# Nanobody variants against a Sphingomonadales SH3 domain-containing protein

Target, an SH3 domain-containing protein from Sphingomonadales: MKNSDISSALATPPPSSGPARKSFALQGRTARLDPRTNAVRPDLADVRLAEYVFAPHYAAPLSYRTNAPATLREGRRPDSAVLAELKAGEAFEVLELAGGHAWGIAPLLGLVGYCDAALLEKVQ

Starting nanobody (VHH), numbered sequentially along the chain: QLQLVESGGGLVQAGGSLRLSCTASGSTDGMGWFRQGPGKEREFVAVIDVSNGRTYYVDSVKGRFTISRDNAKNTLYLQMNSLKSEDTAVYYCAARPKESYNWIYWGKGTRVTVSS

The two are predicted to dock like this:
């Protein structure tokens, strides 16, 4: 599925329904969240974090699963640090598909990172 | 609102052991330990999936730390053995609520100091 399906189809709260409310999540602390355990990047965050962190854009997760064993990494590059090895058939929530990579959450471990999009299939 | 209360921190000599505990006020889908050392960003240490017991550890603690959970008591443990000075940090318990796979709930932390 395409980025438009990810951002528009997954019950993302209408951006206009909450004026700047999302920018006040985690007020006063502003702690940098570890991107290996929280789906937050400088440019994009999980919409479920909208009351906790500010991000320029938010995405709602799409349910996928691995179709073969897959490596979860901190970045897109093949030499990026390995966070976990996922089994075939393991759930993965996709927040972005781009450049042959998926960025999202491995829910069983609560770890966030990148894996090869070819090793994932969408769960209806 | 889920509340998490850590305990068990303290001062320990290098090579020693400590066991941290964290009691949760309700059910979670996952729990974990994180730490923040002096001048460092918070990092994950160990996580456990409550439903199937699968665990994962940061490489620097593998073989030395063991995460476990008592589901009946809603209590998470971290057994820390062979402690090193670089393990000095505030250790935080964290939890994932149902239907959100982000680490949203956090305890206030318990300090561990490892002296040489």
């Amino acid at each position: 599925m395409k980025n438009s399906d990810i951002s528009s189809a997954l019950a993302t709260p209408p951006p206009s329904s909450g004026p700047a409310r999302k920018s006040f999540a985690l007020q006063g602390r502003t702690a940098r969240l570890d991107p290996r355990t929280n789906a937050v990047r400088p440019d994009l965050a999980d919409v479920r974090l909208a009351e906790y962190v500010f991000a320029p854009h938010y995405a709602a997760p799409l349910s996928y699963r691995t179709n073969a064993p897959a490596t979860l990494r901190e970045g897109r590059r093949p030499d990026s640090a390995v966070l976990a090895e996922l089994k075939a058939g393991e759930a993965f929530e996709v927040l972005e598909l781009a450049g042959g990579h998926a960025w999202g959450i491995a829910p069983l471990l609560g770890l966030v990172g990148y894996c090869d999009a070819a090793l994932l299939e969408k769960v209806q | 609102q889920l509340q998490l209360v850590e305990s068990g921190g303290g001062l320990v000599q290098a090579g020693g052991s400590l066991r941290l505990s964290c009691t949760a006020s309700g059910s979670t889908d996952g729990m974990g330990w994180f730490r923040q050392g002096p001048g460092k960003e918070r990092e994950f240490v160990a996580v456990i999936d409550v439903s199937n017991g699968r665990t994962y550890y940061v490489d620097s603690v593998k073989g030395r730390f063991t995460i476990s959970r008592d589901n009946a008591k809603n209590t998470l443990y971290l057994q820390m053995n062979s402690l090193k000075s670089e393990d000095t940090a505030v250790y935080y318990c964290a939890a994932r609520p149902k239907e959100s796979y982000n680490w949203i709930y956090w305890g206030k932390g318990t300090r561990v100091t490892v002296s040489s």

All structures and binding changes came from computed predictions of each variant's interface, and none was measured.

Trial 1. Asn52Asp replaced a binder asparagine that only grazed target Leu108. When it was introduced into the starting design, predicted binding improved. Asp52 formed a salt bridge with target Lys87, and adding a complementary charge with almost no change in size probably explained the gain. Elsewhere, binder Glu43 gained a salt bridge with target Arg36, and binder Glu41 and Asp49 met target Arg32 and Leu109, respectively. Binder Asn102 and Trp103 lost their hydrogen bonds to target Ala39 and Asn38. This variant became the current lead.

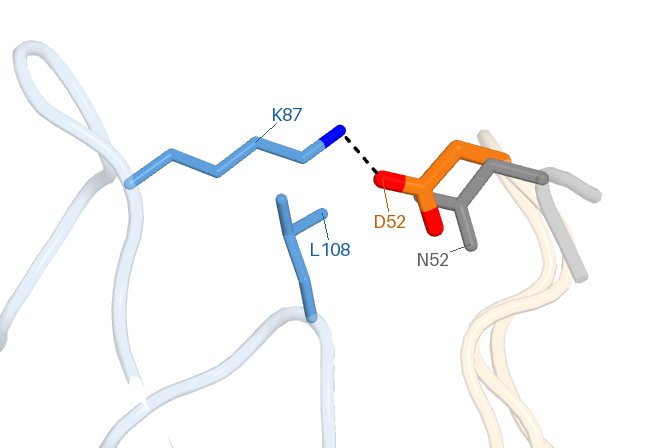
Asn52Asp beside target Lys87 and Leu108, with the old side chain in gray, the new one in orange and target residues in blue. These views use one predicted model apiece and draw its polar contacts as dashes; some don't hold up in repeat predictions, and the text doesn't count them.

Trial 2. Tyr101Leu removed a binder ring that lay against target Arg48, Glu93 and Pro107. Were the binder to take on this substitution, the predicted result would be a loss of binding. The variant could not be placed reliably on the target, so contacts offered no explanation. A purely hydrophobic side chain may have been a poor match for the charged neighbors. Tyr101 was retained.

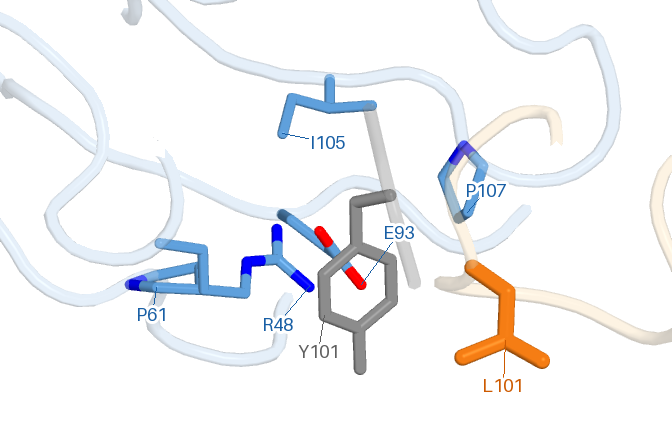
Tyr101Leu among target Arg48, Glu93, Ile105 and Pro107.

Trial 3. Asn102Phe put an aromatic ring where the binder's asparagine touched Leu49, in a target helix. In its presence, modelled binding appeared greatly enhanced. Phe102 rested against both Arg48 and Leu49 of the target. The pose shifted, bringing binder Tyr56 against target Leu83 and binder Arg96 against target Leu109. The ring probably covered the leucine and the hydrocarbon part of the arginine better than a small polar amide could. The substitution joined Asp52 in the current lead.

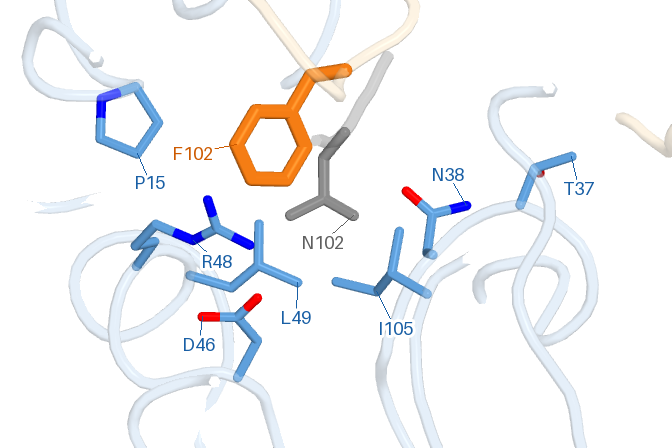
Asn102Phe with target Asp46, Arg48 and Leu49.

Trial 4. Tyr101Arg placed a positive charge where the binder's tyrosine now touched only target Pro107. When it was introduced into the current lead, predicted binding declined. Arg101 kept that contact and formed a salt bridge with target Glu93, but also lay against target Arg48. Repulsion between the arginines may have outweighed the new ion pair, and the substitution was dropped.

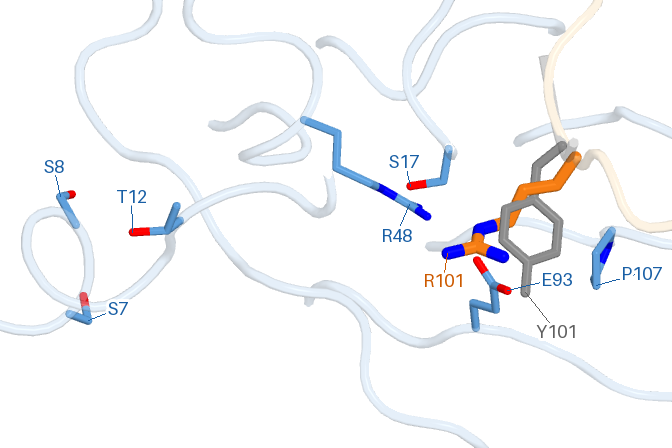
Tyr101Arg near target Arg48, Glu93 and Pro107.

Trial 5. Tyr101Asn exchanged the same binder ring, resting on target Pro107, for a small neutral amide. Were the binder to adopt it, weaker binding would be expected. Asn101 hydrogen-bonded to target Glu93 and touched target Ile105, but the proline contact was gone, and binder Tyr56 lost its packing against target Leu83. The hydrogen bond apparently did not repay those losses. The current lead was unchanged.

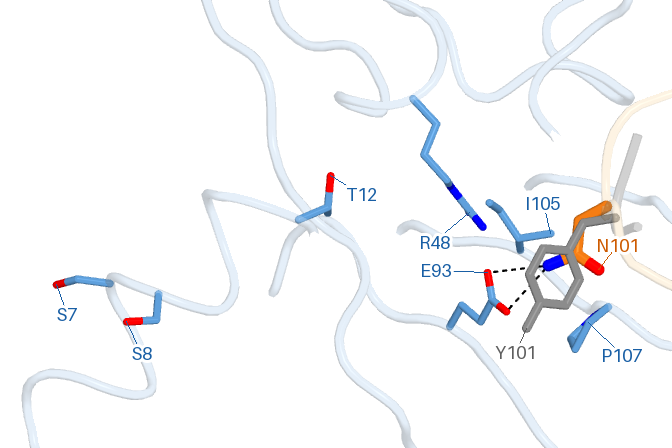
Tyr101Asn with target Glu93, Ile105 and Pro107.

Trial 6. Tyrosine replaced arginine in Arg54Tyr. The binder's arginine had formed a salt bridge with target Glu90 and lain along target Leu109 and Lys87, close to the lysine's like charge. With this substitution present, predicted binding appeared greatly diminished. No dependable pose emerged, leaving the new contacts unknown. Loss of the charge that paired with Glu90 was a plausible cause, and Arg54 stayed.

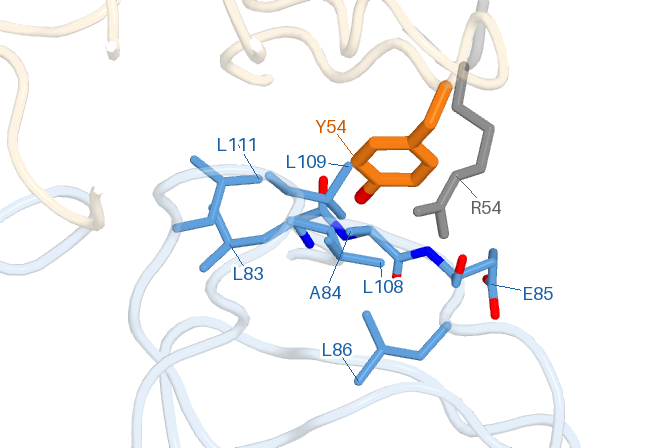
Arg54Tyr, overlaid on the earlier design's pose, near target Glu85, Leu108 and Leu109.

Trial 7. Tyr101Leu was tried again, now alongside binder Phe102, with the tyrosine resting on target Pro107. When it entered the current lead, computed binding fell sharply. In a shifted pose, Leu101 touched target Arg48, Glu93 and Pro107. The likely difficulty was that leucine covered charged groups while offering them neither a hydrogen bond nor a countercharge. It was not carried forward.

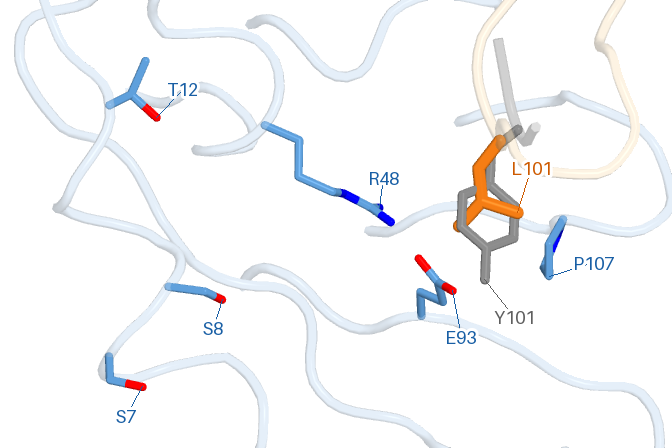
Tyr101Leu beside target Arg48, Glu93 and Pro107.

Trial 8. Asp49Phe replaced a short acidic binder side chain that touched target Leu109. Were the binder to take it on, the result would be a large predicted loss of binding. The pose was too uncertain to assign contacts. Although a neighboring leucine can suit an aromatic ring, phenylalanine may have been too bulky here or disturbed the binder's own structure. Asp49 was kept.

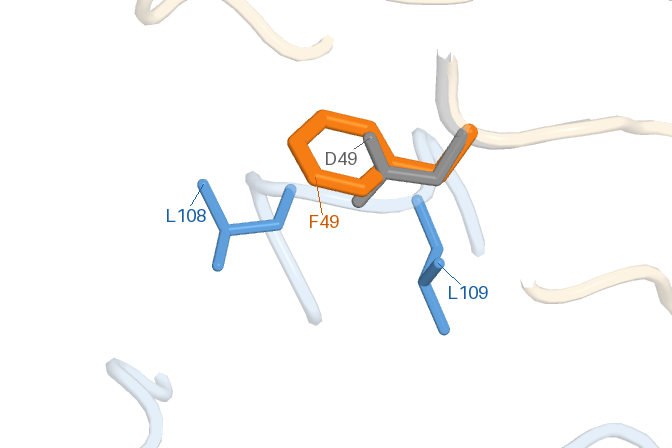
Asp49Phe, placed on the earlier design's pose, with target Leu108 and Leu109.

Trial 9. Arg96Leu removed a binder arginine that hydrogen-bonded to the backbone of target Pro107 and Leu108 and lay against Leu109 and Gly110. In its presence, predicted binding appeared essentially unaffected. Leu96 lost the hydrogen bonds but preserved the packing, and in a shifted pose binder Arg54 gained a hydrogen bond to the backbone of target Glu85. Either packing was the main contribution of this position, or the new bond compensated. The current lead kept Arg96.

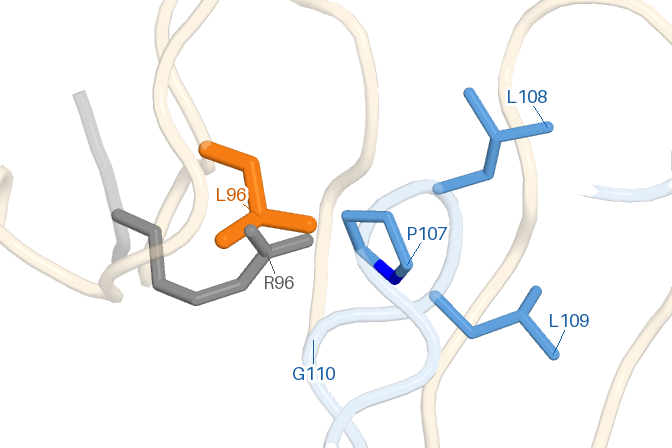
Arg96Leu beside target Pro107, Leu108, Leu109 and Gly110.

Trial 10. Arg54Asn shortened and neutralized the binder side chain that paired with target Glu90 and touched Lys87 and Leu109. When it was introduced, modelled binding declined steeply. The binder adopted a different pose, in which Asn54 had no lasting contact with the target. Together with the tyrosine result, this suggested that arginine's reach and charge helped hold the binder in position. The substitution was set aside.

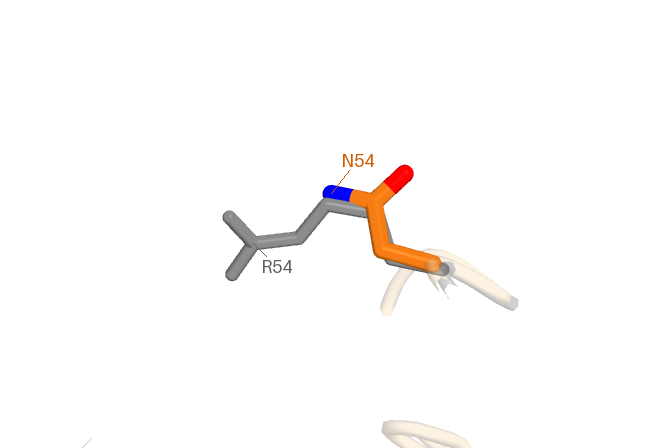
Arg54Asn, with the old binder overlaid on the new pose and no target residue near enough to draw.

Trial 11. Tyr56Trp enlarged a binder ring that sat against target Leu83, Ala84 and Leu109 and hydrogen-bonded to the backbone of target Glu85. Were the binder to carry it, much weaker binding would be expected. No reliable arrangement of the complex was obtained. Tryptophan lacks the hydroxyl and needs more room, so it may have spoiled both the hydrogen bond and the fit along this target strand. Tyr56 remained.

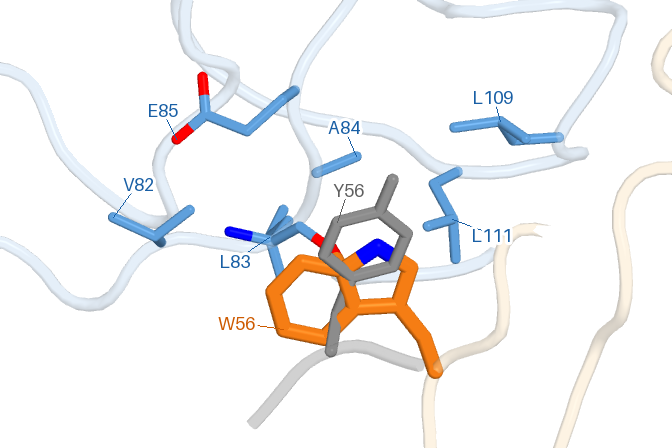
Tyr56Trp with target Leu83, Ala84, Glu85 and Leu109.

Trial 12. Arg96Val put a short, branched side chain in place of the binder arginine that contacted the target from Pro107 to Gly110. In its presence, computed binding appeared much weaker. The variant's placement was uncertain, so its contacts could not be read. Because leucine had been tolerated, lost hydrogen bonds alone seemed an unlikely cause. Valine may have been too short to reach target Leu109 and Gly110. Arg96 was retained.

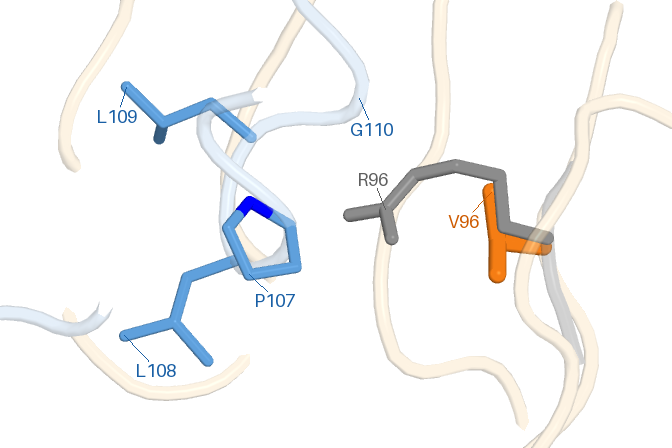
Arg96Val, superimposed on the earlier design's pose, beside target Pro107 through Gly110.

Trial 13. Tyr105Phe removed the hydroxyl from a binder residue with no persistent target contact. When it was introduced into the current lead, predicted binding held about steady. Phe105 likewise stayed out of regular contact, which suggested that the hydroxyl contributed little to the interface. The substitution was not adopted.

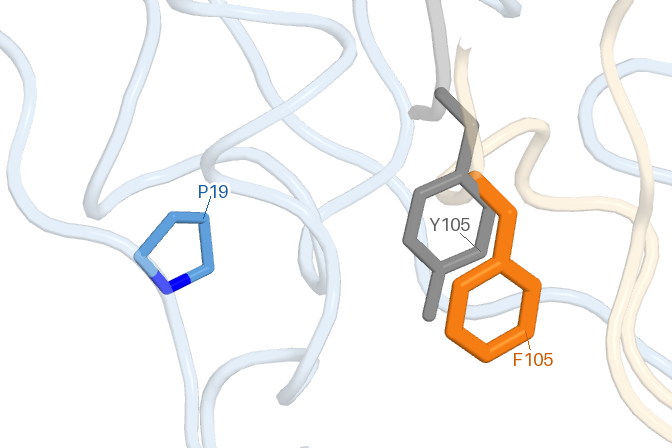
Tyr105Phe with target Pro19.

Trial 14. Tyr101Asp placed a small acidic side chain where the binder's ring touched target Pro107. Were the binder to take it on, the predicted result would be an improvement in binding. Asp101 formed a salt bridge with target Arg48 and nestled against that residue and Ile105. The pose shifted, and binder Arg54 gained a hydrogen bond to the backbone of target Glu85. Since the similarly sized asparagine had fared worse than tyrosine, the negative charge was the likely advantage, despite the like charge of nearby target Glu93. This variant became the current lead.

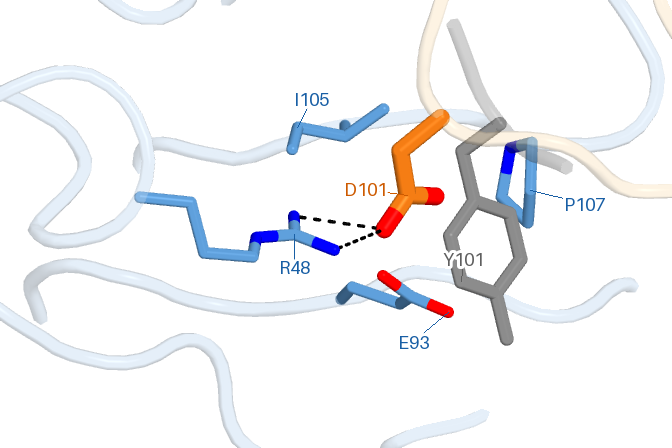
Tyr101Asp, with the old binder overlaid on the new pose, among target Arg48, Glu93, Ile105 and Pro107.

Trial 15. Phe102Val trimmed a binder side chain that now contacted target Ile6, Arg48 and Leu49. With valine present, modelled binding appeared greatly diminished. There was no trustworthy pose to inspect. Hydrophobic character alone seemed insufficient, and valine, like the original asparagine, was probably too small to span these helical residues. Phe102 was kept.

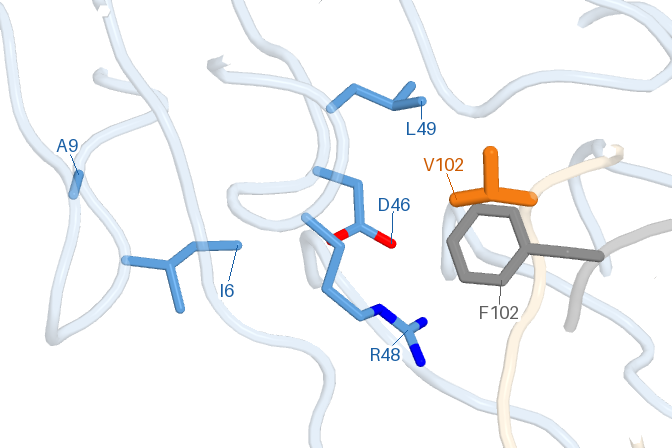
Phe102Val near target Ile6, Arg48 and Leu49.

Trial 16. Asp101Ile removed the binder carboxylate that paired with target Arg48, touched Ile105 and sat near Glu93. When it was introduced into the current lead, predicted binding dropped sharply. In a shifted pose, Ile101 contacted target Arg48, Ile105 and Pro107, but the salt bridge was gone. As with leucine, nonpolar packing appeared ill suited to this charged patch. Asp101 stayed.

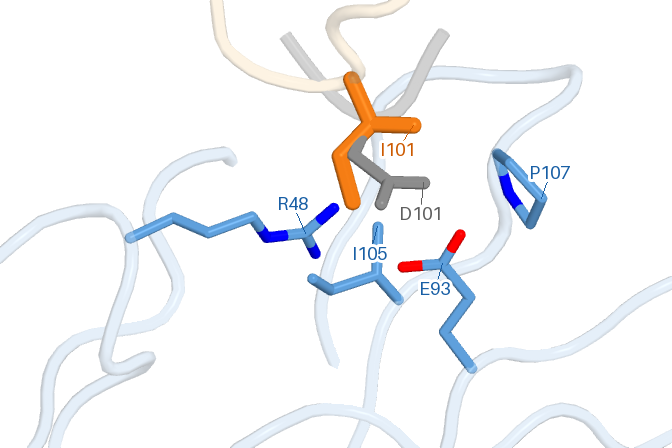
Asp101Ile among target Arg48, Glu93, Ile105 and Pro107.

Trial 17. Arg54Glu reversed the charge of the binder residue that paired with target Glu90, hydrogen-bonded to the Glu85 backbone and lay against Lys87 and Leu109. Were the binder to adopt it, a large loss of binding would be expected. The complex could not be modelled with confidence. Glutamate could in principle pair with Lys87, but it probably forfeited arginine's polar bonds and may have repelled Glu90. The current lead was unchanged.

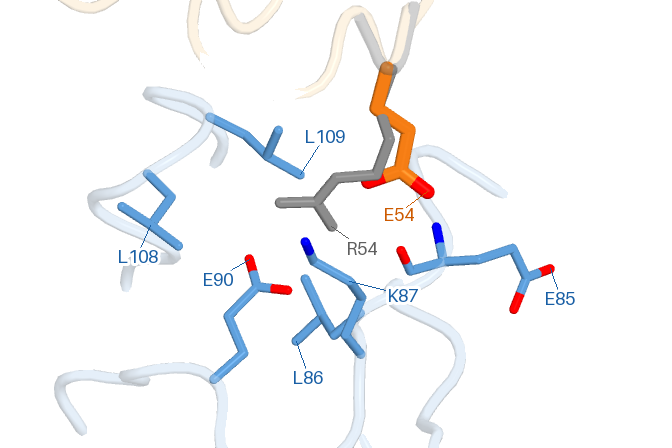
Arg54Glu, set on the earlier design's pose, near target Glu85, Lys87, Glu90 and Leu109.

The highest-ranked variant was that of trial 14, carrying Asn52Asp, Tyr101Asp and Asn102Phe. Its predicted binding was far better than that of the starting design, and its interface was modelled with confidence.

Final sequence: QLQLVESGGGLVQAGGSLRLSCTASGSTDGMGWFRQGPGKEREFVAVIDVSDGRTYYVDSVKGRFTISRDNAKNTLYLQMNSLKSEDTAVYYCAARPKESDFWIYWGKGTRVTVSS

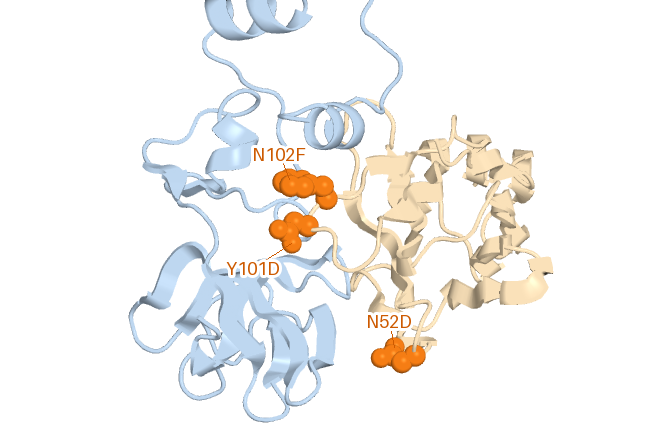
The whole final complex, with the target in pale blue, the binder in pale orange and the side chains that differ from the start as orange spheres.

Against this target, the predictions favored aromatic packing combined with well-placed charges. Binder position 102 did best with phenylalanine across target Ile6, Arg48 and Leu49, the substitution with the largest predicted gain. Position 56 preferred tyrosine to tryptophan along the target strand from Leu83 to Glu85. The favored binder charges were Asp52 opposite target Lys87, Arg54 opposite target Glu90 and Asp101 opposite target Arg48. Position 96 accepted arginine or leucine, apparently needing enough length to reach target Leu109 and Gly110. Binder Phe44 and Trp103 also sat in the modelled interface but were not varied.

The predictions disfavored small side chains at binder position 102, valine at 96, extra aromatic bulk at 49 or 56, and every replacement tried for Arg54. At 101, arginine and asparagine weakened predicted binding, and aliphatic side chains cost the most. All of these could touch the target, so matching its local charge appeared to matter more there than simply making contact.